# Nanobody variants against a Streptomyces vinaceus thioredoxin family protein

The target was a thioredoxin family protein from Streptomyces vinaceus.

Target sequence: MTNYLLFTSTTCGPCKFAKPTIHRVAIEKDVSVDDVVFQEAEGDSMFEVYEVSMVPTLMAIGEDDKEIERLVGKFTASAIGEFMEKTK

Starting nanobody, with both chains numbered sequentially as shown: QVQLVESGGGLVQAGGSLRLSCAASRRISDNTIIAWFRQAPGKEREFVAKIELRDGRTTYGDSVKGRFTISRDKGKNTVYLQMDSLKPEDTAVYYCAAFELERVGGRLTLSDYWGQGTQVTVSS

Predicted complex (target, then binder):
Amino acid sequence: MTNYLLFTSTTCGPCKFAKPTIHRVAIEKDVSVDDVVFQEAEGDSMFEVYEVSMVPTLMAIGEDDKEIERLVGKFTASAIGEFMEKTK
Amino acid sequence: QVQLVESGGGLVQAGGSLRLSCAASRRISDNTIIAWFRQAPGKEREFVAKIELRDGRTTYGDSVKGRFTISRDKGKNTVYLQMDSLKPEDTAVYYCAAFELERVGGRLTLSDYWGQGTQVTVSS
Repeated sequence: MTNYLLFTSTTCGPCKFAKPTIHRVAIEKDVSVDDVVFQEAEGDSMFEVYEVSMVPTLMAIGEDDKEIERLVGKFTASAIGEFMEKTK
Repeated sequence: QVQLVESGGGLVQAGGSLRLSCAASRRISDNTIIAWFRQAPGKEREFVAKIELRDGRTTYGDSVKGRFTISRDKGKNTVYLQMDSLKPEDTAVYYCAAFELERVGGRLTLSDYWGQGTQVTVSS
């Protein structure tokens, strides 16, 4: 079962639109909303460790808790939908 | 919960070496990333090195590449930072941190755990 982590920050304007868009697209793609986790970074340490250079970043996490792929910088409904379909 | 304890800090002359240890209170799962950070007085915390326990992949900050080496013991309870060719600029409190993905009731959670830090002082 694939899970998704969305990395955001409080100062990220585009991140406001990413959250509702991801939620809507997940419903359309039959991805459980419980499988989408929003992770707001509390500091640079988390971003450094997971090599997140830009927010928003959406990571797909596989059953072995290993990253499958990430989506960076293209947060349209179409891009999110293609990403979820590829990684679900 | 995991508790992390750093040790091996101290005073050393420039050009010298130190080996820091980060001991975990329990066996650390393979999906954990262990990292070292450092903070000098008046400066922001700086990434030093990380090791991904699943495959042993290591990554280093630009300021320490070629001089520092992160490693782990075969028991997976202790991670080391070997610091060679030390410079006064390496003077800082060094922190060990664990970043862990966990599934609780099927829900993925990202947690971080931090040690108390160990002082490294490099004299000129």

All structures and binding outcomes were computed predictions, not measurements.

## 1. p.Arg54Phe, p.Phe99Ile, p.Leu110Ala

In the starting nanobody, the first reference, Arg54 of CDR2 lay against target Lys66. In CDR3, Phe99 covered target Ser45, Met46, Val49 and Tyr50, while Leu110 met target Phe7, Gln39, Met46 and Tyr50. Engineered into the reference, the three edits loosened predicted binding sharply.

No reliable complex emerged. Shrinking two side chains on one largely hydrophobic patch was a plausible cause, though no edit was isolated.

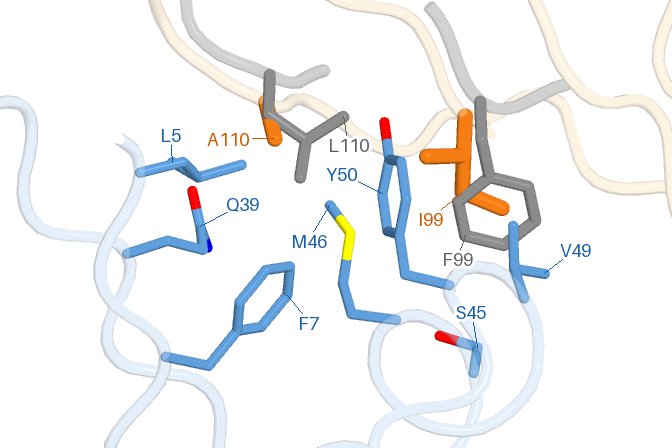
Binder p.Phe99Ile and p.Leu110Ala, old side chains gray and new ones orange, with target residues including Phe7, Met46 and Tyr50 in blue. Throughout, dashed lines are the polar contacts of just the one model drawn; the description keeps to bonds found in a majority of the models.

## 2. p.Ile33Thr, p.Arg57Asn, p.Arg103Tyr

Binder Ile33, in CDR1, touched target Val49 and Tyr50, and Arg57, in CDR2, paired with target Glu51. Arg103, in CDR3, hydrogen-bonded to target Asn3 and the Gly62 backbone and formed a salt bridge with Asp65. When it came to these edits, modelled binding got worse.

Thr33 kept only target Val49, Tyr103 kept only target Asn3, and Asn57 had no steady partner. A new salt bridge from binder Asp55 to target Lys66 apparently could not offset the lost packing and charge pairs.

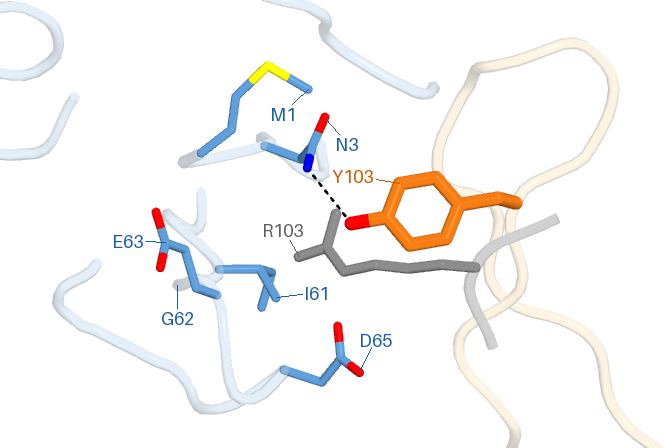
Binder p.Arg103Tyr with target Asn3, Gly62 and Asp65.

## 3. p.Arg54Lys, p.Phe99Tyr, p.Leu110Ile

These conservative edits replaced binder Arg54, beside target Lys66, and binder Phe99 and Leu110, on the target helix bearing Met46 and Tyr50. Predicted binding with them held, and the reference was kept.

Lys54 still met target Lys66. Tyr99 retained the ring's contacts and hydrogen-bonded to target Ser45, while Ile110 exchanged target Gln39 for Leu5. Similar size and character probably explained the tolerance.

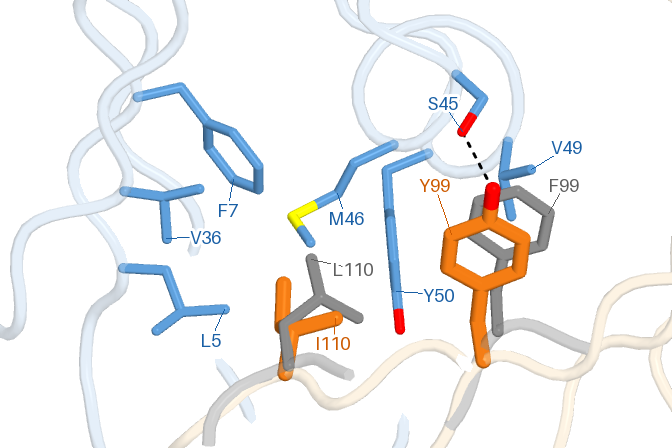
Binder p.Leu110Ile and p.Phe99Tyr with target Leu5, Phe7, Ser45, Met46 and Tyr50.

## 4. p.Lys50Ile

Binder Lys50, in CDR2, rested on target Val49, hydrogen-bonded to its backbone and formed a salt bridge with target Glu51. This single edit pushed predicted binding steeply downward.

Ile50 preserved the packing but neither polar interaction. The lysine's charged amine, well suited to a backbone carbonyl and an acid at the end of a helix, was probably the important part.

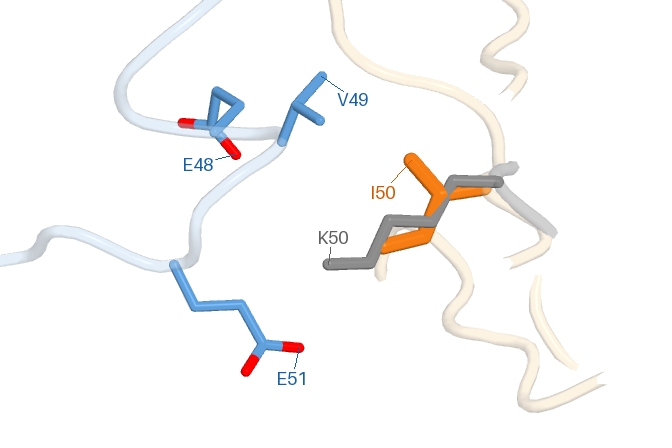
Binder p.Lys50Ile with target Glu48, Val49 and Glu51.

## 5. p.Lys50Val

Binder Lys50, the partner of target Val49 and Glu51, next became valine. Introducing this edit greatly lowered computed binding.

Val50 only grazed target Val49. Both hydrophobic replacements had removed the hydrogen bond and salt bridge, strengthening the case that this position needed its amine.

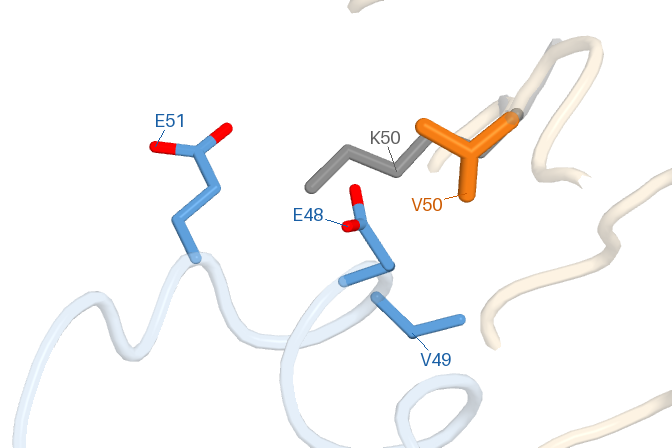
Binder p.Lys50Val with target Glu48, Val49 and Glu51.

## 6. p.Arg54Lys, p.Arg103Asn, p.Leu110His

Binder Arg54 touched target Lys66, binder Arg103 engaged target Asn3, Gly62 and Asp65, and binder Leu110 spanned the target patch around Phe7 and Met46. Built into the reference, these edits loosened modelled binding severely.

Lys54 shifted to target Asp64, Asn103 retained only target Asn3, and His110 only target Met46. Since Lys54 had been tolerated in variant 3, the lost reach and charge at 103 and the polar ring at 110 were likelier causes.

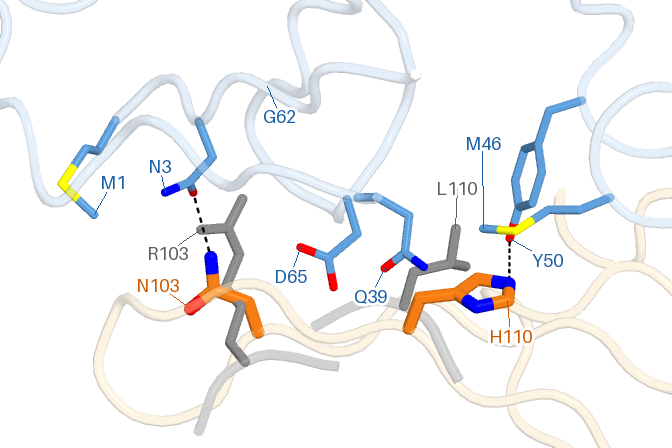
Binder p.Leu110His and p.Arg103Asn with target Asn3, Met46, Tyr50 and Asp65.

## 7. p.Lys50Ser, p.Arg57Gln, p.Phe99Trp

Binder Lys50 and Arg57 both paired with target Glu51, while binder Phe99 lay along the adjoining target helix. With these edits, predicted binding got much worse.

The nanobody could not be placed with confidence. Losing Lys50 might have sufficed, so the variant said little about whether tryptophan fitted at 99.

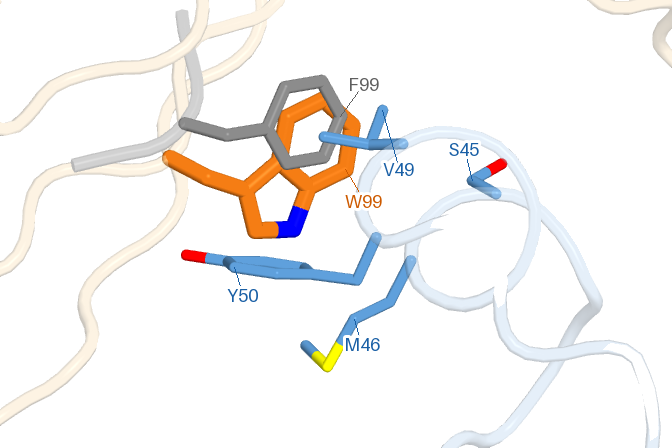
Binder p.Phe99Trp with target Ser45, Met46, Val49 and Tyr50.

## 8. p.Arg57Ser

Binder Arg57, which formed one of the two salt bridges to target Glu51, was changed alone. Computed binding with serine held about level, and the edit was not carried forward.

Ser57 made no stable contact. Its predecessor's salt bridge therefore seemed dispensable, perhaps because binder Lys50 already served the same acid.

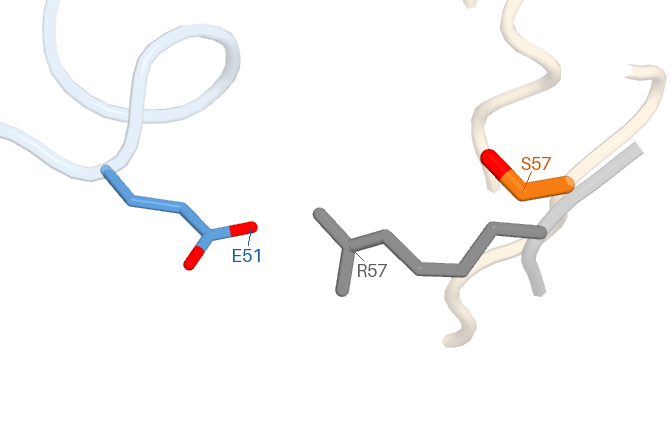
Binder p.Arg57Ser with target Glu51.

## 9. p.Ile33Ala, p.Glu100Gln

Binder Ile33 sat against target Val49 and Tyr50, whereas Glu100, in CDR3, only brushed that tyrosine. The pair of edits pushed predicted binding downward.

Ala33 scarcely reached target Val49, and Gln100 remained peripheral. Lost hydrophobic bulk at 33 was the simpler explanation, consistent with variant 2.

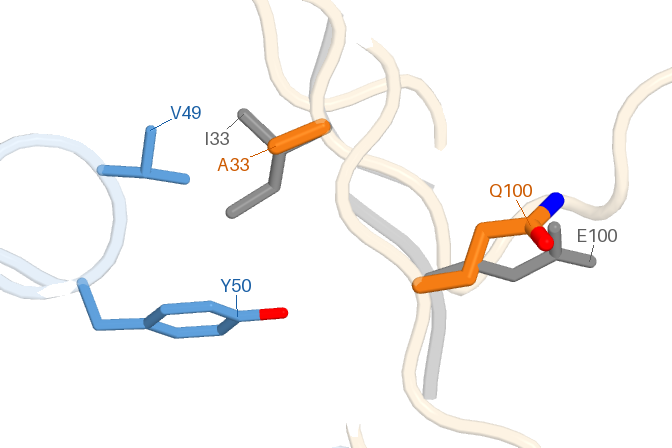
Binder p.Ile33Ala and p.Glu100Gln with target Val49 and Tyr50.

## 10. p.Gly56Asp, p.Arg107Gly, p.Asp112Glu

Binder Gly56, in CDR2, had no steady partner. In CDR3, Arg107 paired with target Asp34 and Asp112 touched target Met46. Introducing the edits left modelled binding essentially intact, and the reference stood.

Asp56 remained unengaged, Gly107 gave up the salt bridge, and Glu112 still met target Met46. Either that bridge mattered little or new hydrogen bonds, from binder Arg45 to target Ser45 and binder Arg54 to the target Asp65 backbone, compensated.

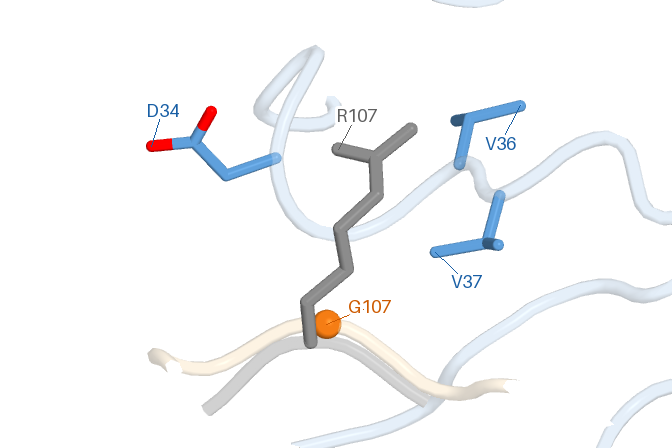
Binder p.Arg107Gly with target Asp34, Val36 and Val37.

## 11. p.Arg54Trp, p.Leu101Gly, p.Leu110Thr

Binder Arg54 lay beside target Lys66. In CDR3, Leu101 skimmed target Leu5, Tyr50 and Asp65, and Leu110 covered the patch around target Met46. Placed in the reference, these edits weakened predicted binding drastically.

There was no dependable binding geometry to inspect. Removing two leucines may have deprived the loop of both hydrophobic surface and shape.

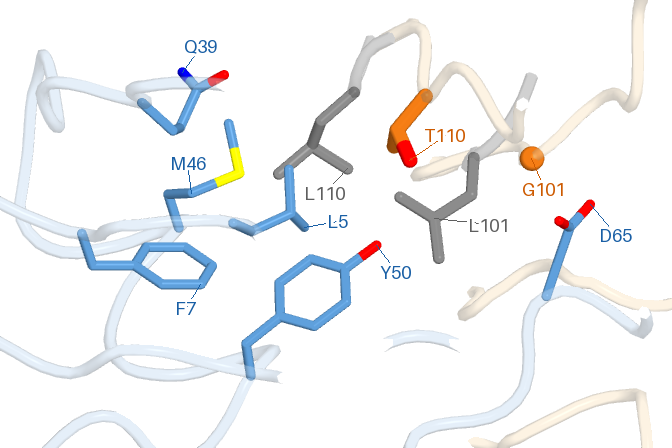
Binder p.Leu110Thr and p.Leu101Gly, laid onto the reference's pose, with target Leu5, Phe7, Met46 and Tyr50.

## 12. p.Leu101Ile

Binder Leu101, in only glancing contact with target Leu5, Tyr50 and Asp65, was exchanged for its isomer. With this edit, predicted binding got better, and the variant became the reference.

Ile101 settled against target Tyr50 and Ile61. Binder Arg103 gained a hydrogen bond to the target Met1 backbone, and the binder Leu108 backbone gained one to target Asp34. Branching nearer the main chain probably improved the local fit and adjusted the loop.

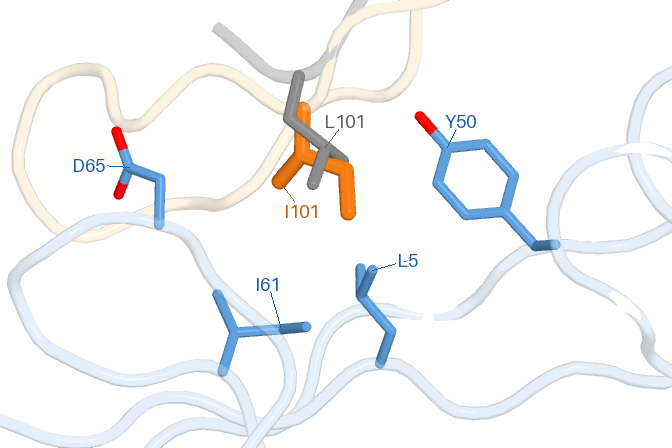
Binder p.Leu101Ile with target Leu5, Tyr50, Ile61 and Asp65.

## 13. p.Ile101Val, p.Arg107Tyr, p.Leu110Tyr

Binder Ile101 now met target Tyr50 and Ile61, binder Arg107 paired with target Asp34, and binder Leu110 nestled among target Leu5, Phe7, Val36, Met46 and Tyr50. Modelled binding with these edits worsened greatly.

No trustworthy complex was obtained. Because Arg107 had been replaceable in variant 10, crowding by Tyr110 or reduced packing by Val101 seemed more likely, although tyrosine at 107 could also have interfered.

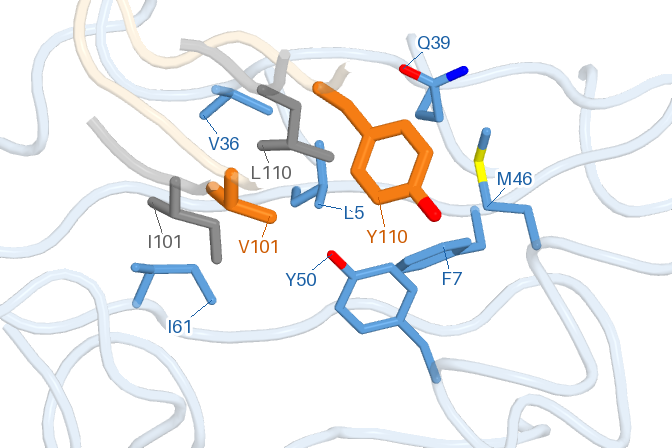
Binder p.Leu110Tyr and p.Ile101Val with target Leu5, Phe7, Met46, Tyr50 and Ile61.

## 14. p.Ile33Val, p.Ala35Gly, p.Asp55Ser

In CDR1, Ile33 contacted target Val49 and Tyr50, and Ala35 grazed the same valine. Asp55, in CDR2, had no lasting contact. Together the edits pushed computed binding downward.

Val33 lost target Tyr50, Gly35 and Ser55 had no steady partners, and binder Phe37 lost target Val49. Thinner packing around the target helix was the probable cost.

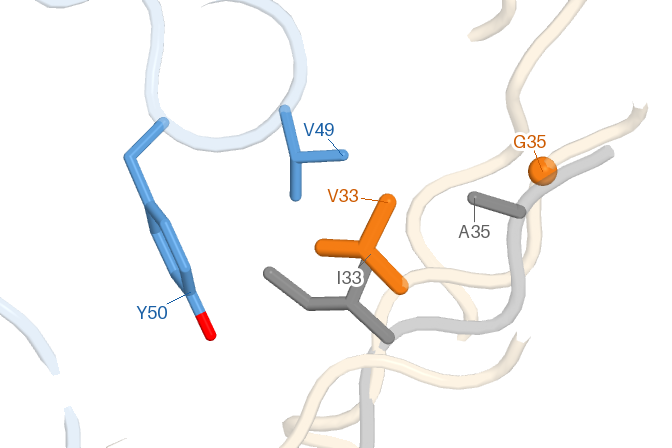
Binder p.Ile33Val and p.Ala35Gly with target Val49 and Tyr50.

## 15. p.Ile101Phe, p.Asp112Phe

Phenylalanines replaced binder Ile101, on target Tyr50 and Ile61, and binder Asp112, on target Met46. Introducing them lowered predicted binding.

Phe101 additionally reached target Leu5 and Asp65, and Phe112 kept target Met46. However, binder Phe99 lost target Ser45, and binder Arg103 lost its bond to target Met1. The added bulk may have displaced neighbours even as it touched more of the target.

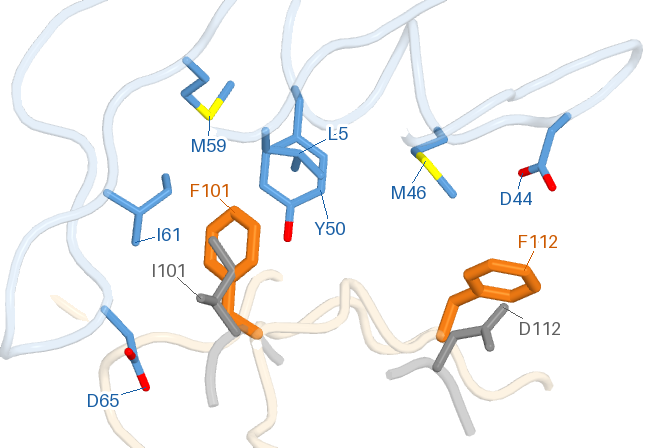
Binder p.Ile101Phe and p.Asp112Phe with target Leu5, Met46, Tyr50 and Ile61.

## 16. p.Ile33Val, p.Phe99Tyr

Binder Ile33 and Phe99 both rested on target Val49 and Tyr50. Engineered into the reference, the two edits loosened modelled binding markedly.

Val33 again lost target Tyr50, and Tyr99 again hydrogen-bonded to target Ser45. Elsewhere, CDR3 lost contacts with target Asp34 and Leu5. Tyr99 had been tolerated alongside Ile33, which pointed to Val33 or the combination, but the contacts did not fully explain so large a drop.

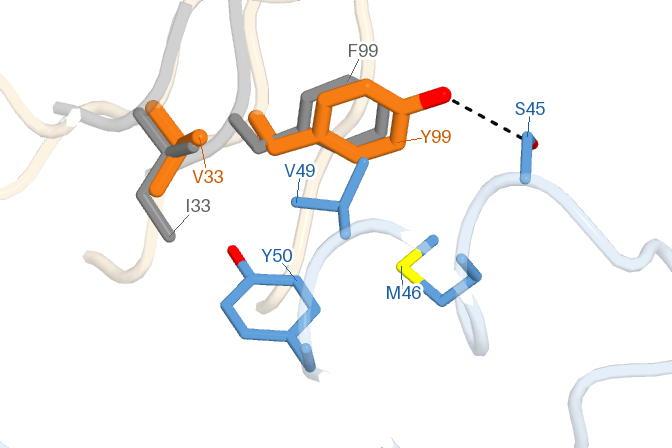
Binder p.Phe99Tyr and p.Ile33Val with target Ser45, Met46, Val49 and Tyr50.

## 17. p.Glu102Gly, p.Leu108Ser

In CDR3, Glu102 had no steady partner, while Leu108 lay across target Asn3, Tyr4, Leu5 and Ile61 and bonded through its backbone to target Asp34. When it came to this pair, predicted binding got better, and both edits entered the reference.

Ser108 hydrogen-bonded to target Asn3, which binder Arg103 released, and Gly102 lightly touched target Asp65. Serine may have suited the polar asparagine, while glycine may have relaxed the loop or removed an unfavorable charge near target acids. Their contributions could not be separated.

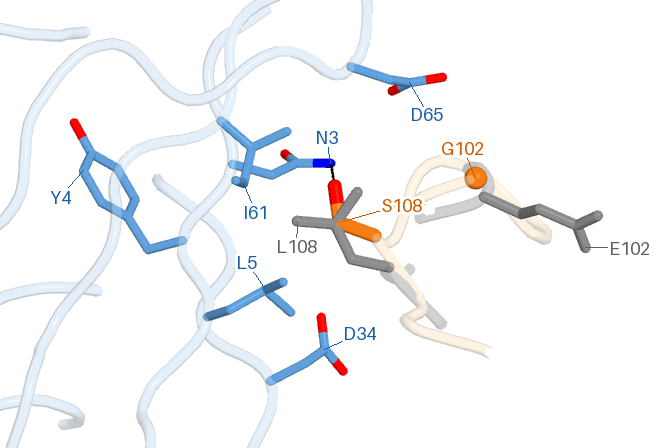
Binder p.Leu108Ser and p.Glu102Gly with target Asn3, Leu5, Ile61 and Asp65.

## 18. p.Leu53Trp, p.Glu100Ile, p.Leu110Ile

Binder Leu53, in CDR2, made no stable contact, binder Glu100 brushed target Tyr50, and binder Leu110 met target Leu5, Phe7, Met46 and Tyr50. Computed binding with these edits improved, and all three were carried forward.

Each position's contacts were unchanged, so they did not explain the gain. Removing another negative charge near an acidic target surface, or a subtly better fit at 110, remained possibilities.

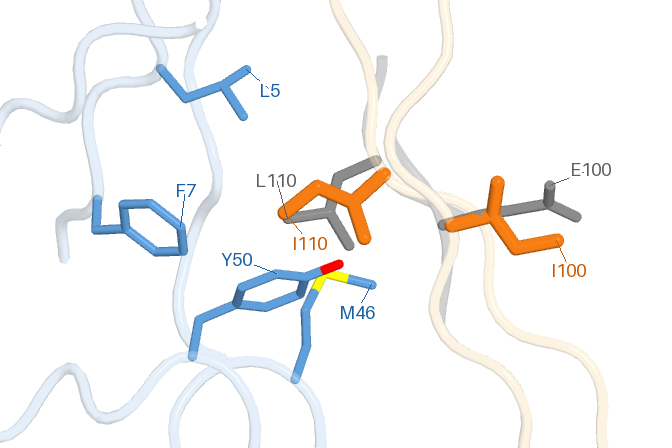
Binder p.Leu110Ile and p.Glu100Ile with target Leu5, Phe7, Met46 and Tyr50.

## 19. p.Ser108Leu, p.Asp112Glu

Binder Ser108 hydrogen-bonded to target Asn3 and touched target Leu5, while binder Asp112 rested on target Met46. The edits pushed predicted binding far downward.

Leu108 met target Leu5 and Ile61 but lost Asn3, and Glu112 hardly reached target Met46. Binder Arg103 regained target Asn3 but lost bonds to the target Met1 and Ile61 backbones. Glu112 had been tolerated in variant 10, which suggested, without proving, that this version of the loop depended on Ser108.

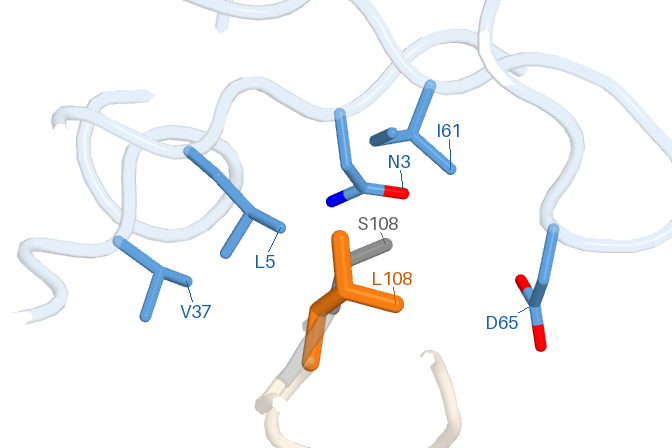
Binder p.Ser108Leu with target Asn3, Leu5 and Ile61.

## Final design

Variant 18 was the best design, with far better predicted binding than the start and a confidently modelled interface. It carried p.Leu53Trp, p.Glu100Ile, p.Leu101Ile, p.Glu102Gly, p.Leu108Ser and p.Leu110Ile.

Final sequence: QVQLVESGGGLVQAGGSLRLSCAASRRISDNTIIAWFRQAPGKEREFVAKIEWRDGRTTYGDSVKGRFTISRDKGKNTVYLQMDSLKPEDTAVYYCAAFIIGRVGGRSTISDYWGQGTQVTVSS

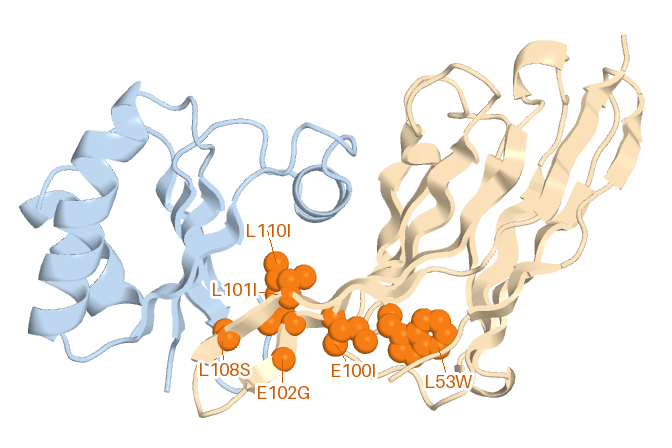
The whole final complex, with the target pale blue, the binder pale orange and side chains that differ from the start as orange spheres.

## What the predictions favored

The predictions favored closely fitted hydrophobic side chains over target Met46, Val49 and Tyr50 and the nearby strand residues Leu5, Phe7 and Ile61. On the binder, that meant isoleucine at 33 and 101, phenylalanine at 99, and leucine or isoleucine at 110. Only Ile101 was shown to improve predicted binding on its own.

Around this patch, they favored selected polar partners. Binder Lys50, joining the target Val49 backbone and Glu51, had the clearest support. Combined edits also supported binder Arg103 against target Asp65 and nearby backbone groups, and a small hydrogen-bonding residue at 108 against target Asn3. Removing binder Glu100 and Glu102 accompanied gains, whereas the salt bridges of binder Arg57 and Arg107 appeared optional.

The predictions argued most directly against hydrophobic replacements for binder Lys50. With less certainty about individual edits, they also disfavored shrinking binder position 33, losing the arginine at 103, making 101 smaller or bulkier, and placing small, polar or aromatic side chains at 110.